# Reading a nanobody interface on ImmR

The nanobody covers a patch of helices and loops on ImmR, an HTH-type transcriptional regulator from Clostridia, where basic side chains lie alongside aromatic rings and exposed backbone. Every structure and outcome here is a computational prediction, and none comes from an experiment.

Target sequence: MAFAERLTRLRERKGLTQEDLAKKLNISRSALSLWEIGKREPNFETTTKIADFFGVSVDYLLGRTDDPRSLKEKVFDPTYEPTEVDLEELLQIANIRFMGEKLAKQDKDKLLQIAKILWEERRKIKQEEGD

Starting nanobody: EVQLVESGGGLVQPGGSLRLSCAASGRTISTFEMGWFRQAPGKGRELVASINPGGSHTYYPDSVEGRFTISRDNAKRMVYLQMNSLRAEDTAVYYCAADDLGPPRKPDYYWGQGTQVTVSS

Computed backbone of the complex, before any changes:
């Protein structure tokens, strides 16, 4: 299970025993042992504490991605090449100001719709020019 | 594959400072957790600093916390260790290490050749 393997790997790379990590996170060592053998998973609050302690994203810890970085960390990495999906994700998680005002969720959705329309129109023009 | 080359080691008096550098070549290190380990004569390797792939999170054991600072520059493929208030017990060979947190199930460490740090009056 990705969570169990990643948790064990991250802990061992710090040179921490299960007891050491449990003390640092104020969690039960017996619970930690069960998580590392894949018998249980912690609740979201504990998962977040674990991710924060190791400096990895919750999605990485849960095995939803192989990229340990949060979206914020990826955006500030000069070697990162974002994709179309990354823009949509960034807008959902970021407090973004536009024209001096904070964007609400419905404004973000509208901006994404407008961007998609313009992008598809540009793609159609490029196809015609390639003739 | 990643190749790591350390530099900046040397002889320094107690209370002094050194800055170690680690140059990475080959693959980009942007998904790697980077770290510095040390090995004193007759002892095993121990972690002295690590930094997450994004550079926003660092970890230090109690023995060096407050004296050592790790940093990274992913664009330049560099990792640094600033060591202040050095003590005789900091004498060791220091190794740069890279752990690719990205894919695969097995841990893969890449290691540099090491650089000697000697703290002596």

Numbering is sequential along each chain. Each trial mutates the best nanobody so far, the parent sequence, and is compared with it.

## The CDR2 and CDR3 footprint

What follows from S30→E + S50→D + P53→T? Binder S30 grazes the target, S50 hydrogen-bonds to target K14, and P53 rests against target P68 and R69. The combination is predicted to diminish binding. D50 forms a salt bridge with K14, while T53 hydrogen-bonds to target E73 but leaves P68. The new polar contacts may not repay the lost proline packing.

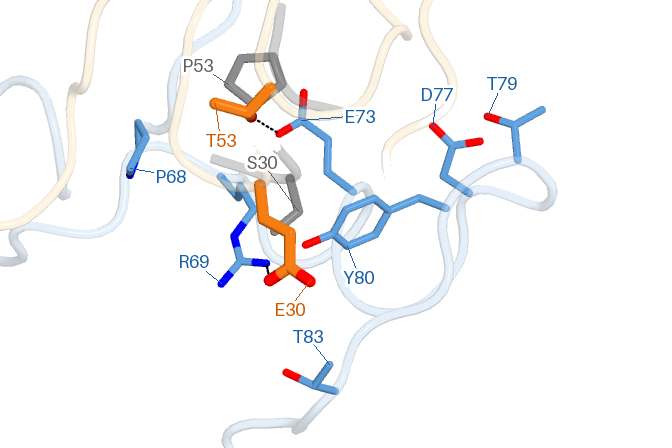
P53→T and S30→E, with old side chains in gray and new ones in orange, near target P68, R69 and E73 in blue. Here and below, any dashes link polar atoms that lie close in one sampled model; some don't hold up in repeat predictions, and the text doesn't count them.

How about S30→D + N52→D + P103→M? S30 is peripheral, N52 hydrogen-bonds to target E73 and the G55 backbone, and P103 lies against target D66. This is expected to be a much weaker binder, with no dependable placement. An aspartate at binder position 52 cannot donate the amide's hydrogen bonds and may repel E73.

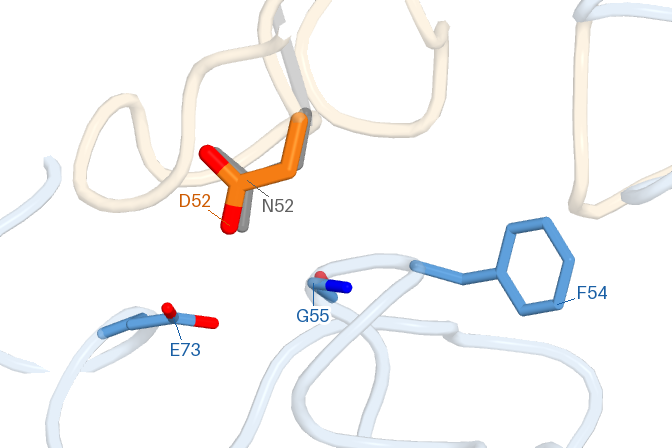
N52→D beside target F54, G55 and E73.

What would H57→E + D99→V + L101→F do? H57 hydrogen-bonds to the target backbone at D52 and F53, D99 pairs with target R9 and R13, and L101 nestles against target L10, Y60 and P68. Predicted binding diminishes sharply, and the binding mode is uncertain. Losing the aspartate's charge is one plausible cause among several.

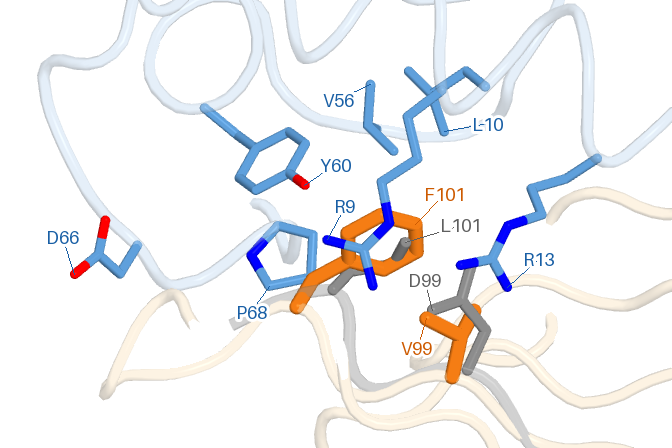
L101→F and D99→V, overlaid on the parent's pose, with target R9, L10, R13 and Y60.

Where does P53→D + L101→I + K106→W lead? P53 and L101 both contact target P68, while K106 only brushes target R9. A far weaker binder is expected, and it cannot be positioned reliably. Isoleucine branches closer to the backbone than leucine and might fit differently, though either accompanying mutation could be responsible.

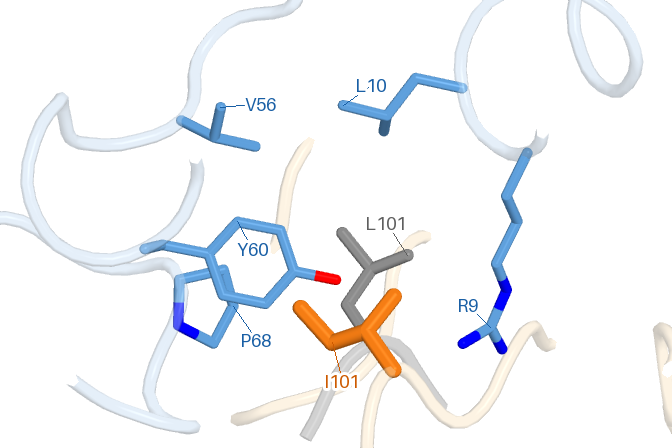
L101→I, overlaid on the parent's pose, among target L10, V56, Y60 and P68.

## Around target R13 and K14

What happens with S50→A + D108→V? S50 offers its hydroxyl to target K14, and D108 sits at the fringe of target R9 and R13. The pair is predicted to diminish binding. A50 hardly reaches K14, and V108 makes no lasting contact. Removing a hydrogen bond and a negative charge probably leaves this basic patch less well matched.

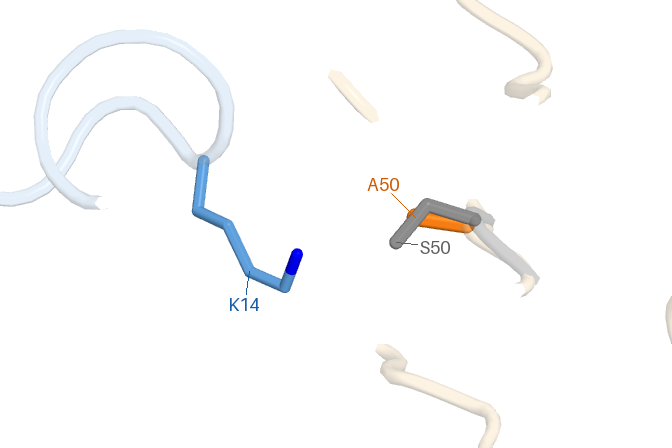
S50→A next to target K14.

And S50→P + P53→D + G54→H? Alongside the serine's bond to target K14 and the proline's packing, G54 skims target R69 and E73. This variant is expected to be a much weaker binder. No trustworthy complex emerges, perhaps because moving proline and removing glycine distort CDR2.

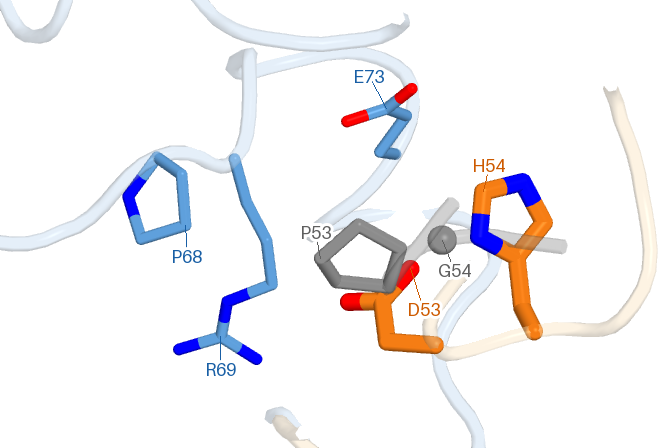
P53→D and G54→H near target P68, R69 and E73.

How does Y59→Q + Y109→D fare? Y59 leans on target K14 and F53, and Y109 on target R13. The mutations are predicted to diminish binding. Q59 hydrogen-bonds to K14 and D109 forms a salt bridge with R13, but packing disappears elsewhere, between binder L47 and target K14 and between binder H57 and target F54. These long basic side chains may benefit from an aromatic surface to lie against.

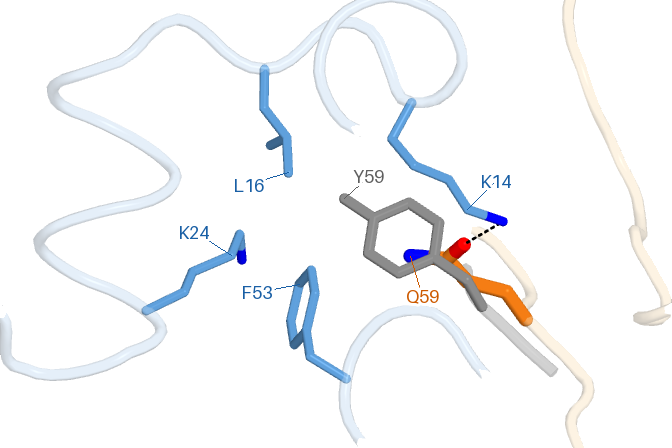
Y59→Q with target K14, L16, K24 and F53.

## The target's loops and their neighbors

What should we expect from S30→K + S56→A + G102→R? S56 hydrogen-bonds to target E73, whereas S30 and G102 make only glancing contact. Predicted binding is essentially unchanged, so the parent sequence stays. K30 hydrogen-bonds to target T79, and binder R105 pairs with target E5 while approaching the like-charged R9. A56 gives up E73, and binder D100 loses its backbone bond to R9. Gains and losses may cancel.

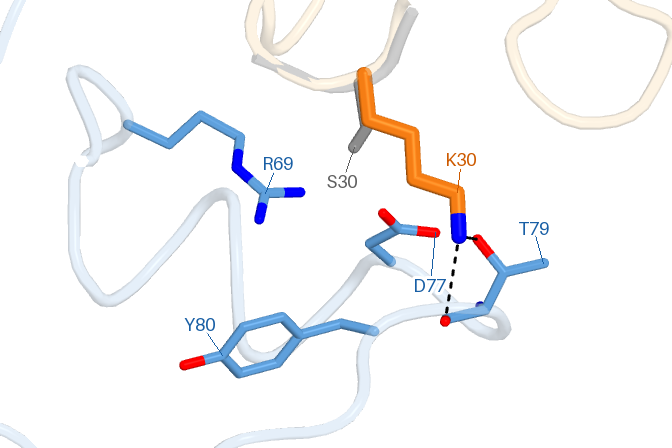
S30→K near target R69, D77 and T79.

What comes of N52→Y + Y59→E? N52 bonds to target G55 and E73, and Y59 covers target K14 and F53. The expected result is a far weaker binder, with no settled orientation. Tyrosine may be too bulky for the asparagine's site, while glutamate offers no ring for packing.

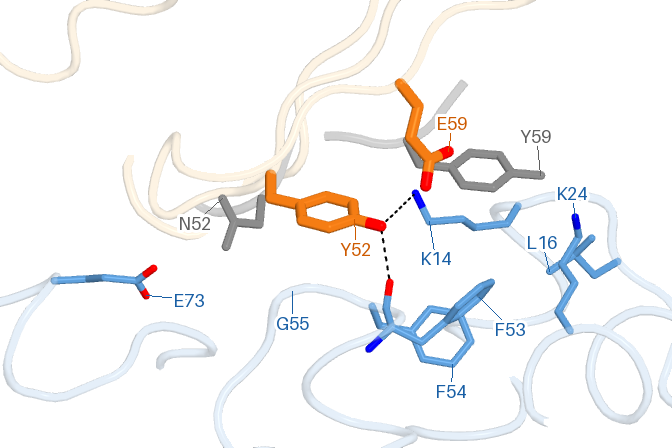
N52→Y and Y59→E with target K14, F53, G55 and E73.

How would D100→S + L101→G behave? D100 bonds through its backbone to target R9, and L101 contacts target L10, Y60 and P68. Binding is predicted to diminish. The new contacts cannot be read with confidence, but losing leucine's hydrophobic side chain is a likely contributor.

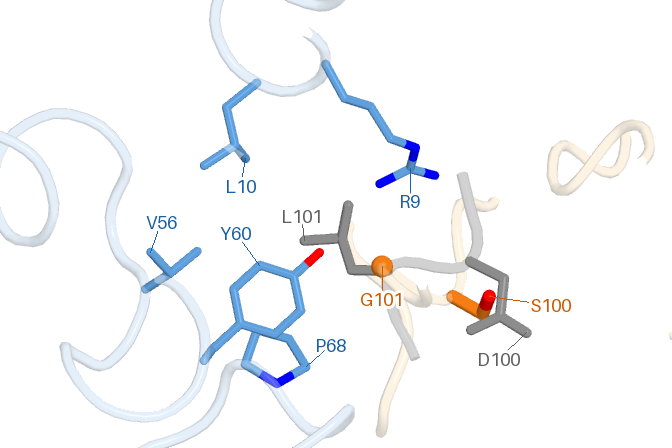
L101→G and D100→S beside target R9, L10, Y60 and P68.

What about H57→N + G102→A + P103→R? H57 bonds to the target backbone at D52 and F53 and lies against F54 and G55. G102 grazes target Y60 and D66, and P103 rests on D66. This set is predicted to boost binding and becomes the parent sequence. N57 keeps the backbone bonds and G55 contact, A102 brushes D66, and R103 finds no steady partner. Target R9 trades its bond with binder D100 for packing with P104 and a bond to the R105 backbone. The gain could reflect the compact amide, a rearranged CDR3, or both.

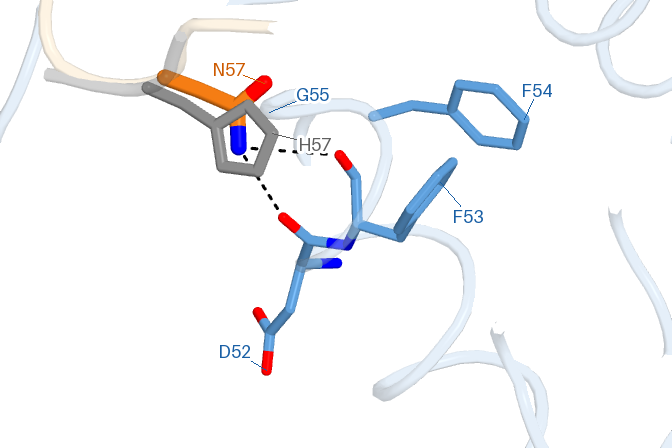
H57→N alongside target D52, F53, F54 and G55.

What does T31→A + L101→P + P107→G bring? T31 contacts target P68, L101 sits against target L10, Y60 and P68, and P107 skims target R13. A much weaker binder is expected. P101 retains Y60 and P68 but misses L10, and binder A31 and P53 no longer pack against P68. New hydrogen bonds, including one from the G107 backbone to R13, apparently cannot compensate for the looser packing.

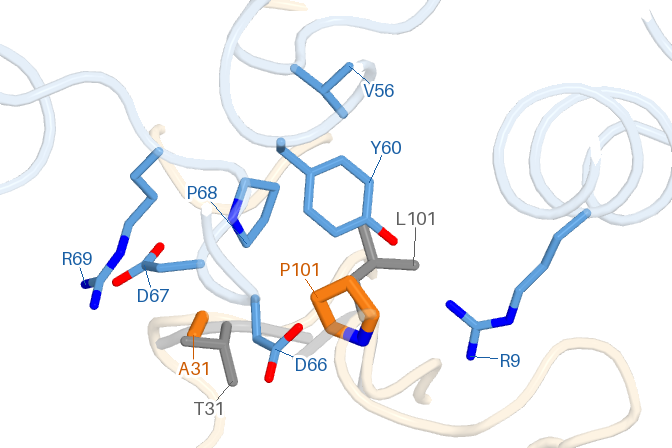
L101→P and T31→A near target Y60, D67, P68 and R69.

Which way does S56→G + P107→S go? S56 hydrogen-bonds to target E73, and P107 lightly touches target R13. The variant is expected to be a stronger binder, and both mutations join the parent sequence. Neither new residue holds a target contact, so their own interactions do not explain the gain. Elsewhere, binder Y59 reaches target K24, and target R9 engages binder D100 and L101 in place of P104 and R105. Added flexibility may let the loops settle better.

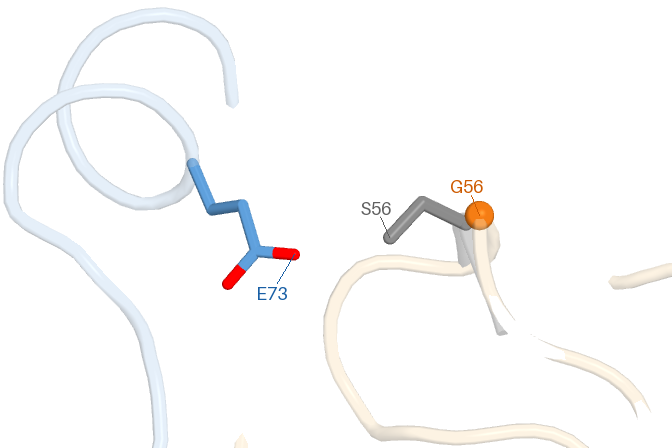
S56→G beside target E73.

What is the effect of P53→R + N57→S? P53 lies against target P68 and R69, and N57 bonds to the target backbone at D52 and F53. Together they are predicted to diminish binding greatly, leaving no reliable arrangement. Arginine may sacrifice proline's shape, and serine may be too short to reach the backbone.

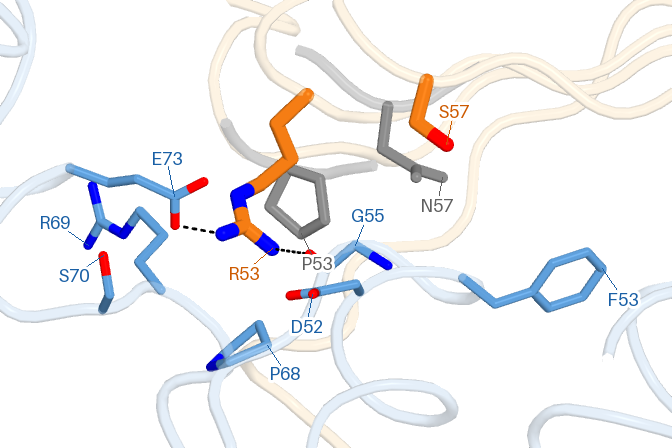
P53→R and N57→S with target D52, F53, P68 and R69.

How does the interface respond to Y59→H + D99→G? Y59 now contacts target K14, L16, K24 and F53, while D99 forms salt bridges with target R9 and R13. This is expected to be a far weaker binder. Its placement is unresolved, but lost charge pairing and a smaller ring are plausible reasons.

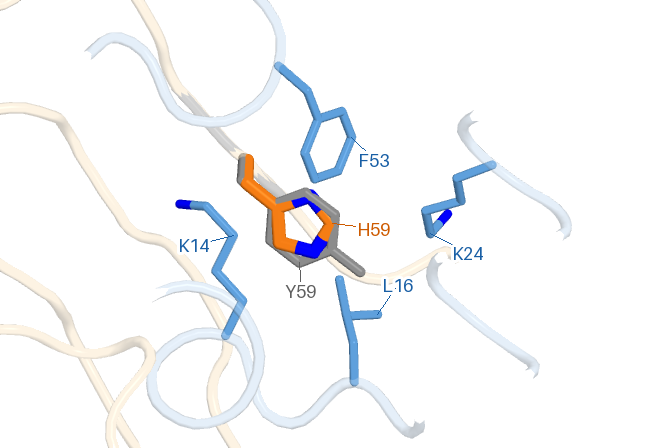
Y59→H, overlaid on the parent's pose, among target K14, L16, K24 and F53.

## The whole interface

The best design carries S56→G + H57→N + G102→A + P103→R + P107→S and is expected to be a much stronger binder than the starting nanobody. In its modelled interface, which is moderately confident, the backbones of binder R103 and K106 bond to target R9 and R13, respectively. Binder R105 pairs with target E12, though it lies near the like-charged R13.

Final nanobody: EVQLVESGGGLVQPGGSLRLSCAASGRTISTFEMGWFRQAPGKGRELVASINPGGGNTYYPDSVEGRFTISRDNAKRMVYLQMNSLRAEDTAVYYCAADDLARPRKSDYYWGQGTQVTVSS

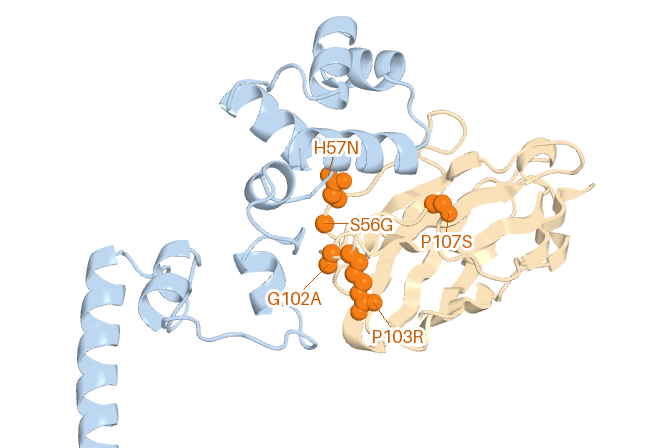
The final complex, with the target in pale blue, the binder in pale orange and side chains that differ from the start as orange spheres.

So what does ImmR want from a binder? At target R9, R13 and K14, the predictions favor charge pairing together with packing: acidic binder residues at 33 and 99, a hydroxyl at 50, leucine at 47 and tyrosines at 59 and 109. Along the target backbone from D52 to G55, they favor compact hydrogen-bond donors, here binder N52 and N57. Around target P68, they favor close packing by binder T31, P53 and L101, with the leucine also reaching target L10 and Y60.

Binder positions 56, 102, 103 and 107 have room to vary. The predictions argue against replacing P53 or L101, removing the charge of D99, or trading the tyrosines for smaller polar residues. Because mutations always come in groups here, each preference remains an inference.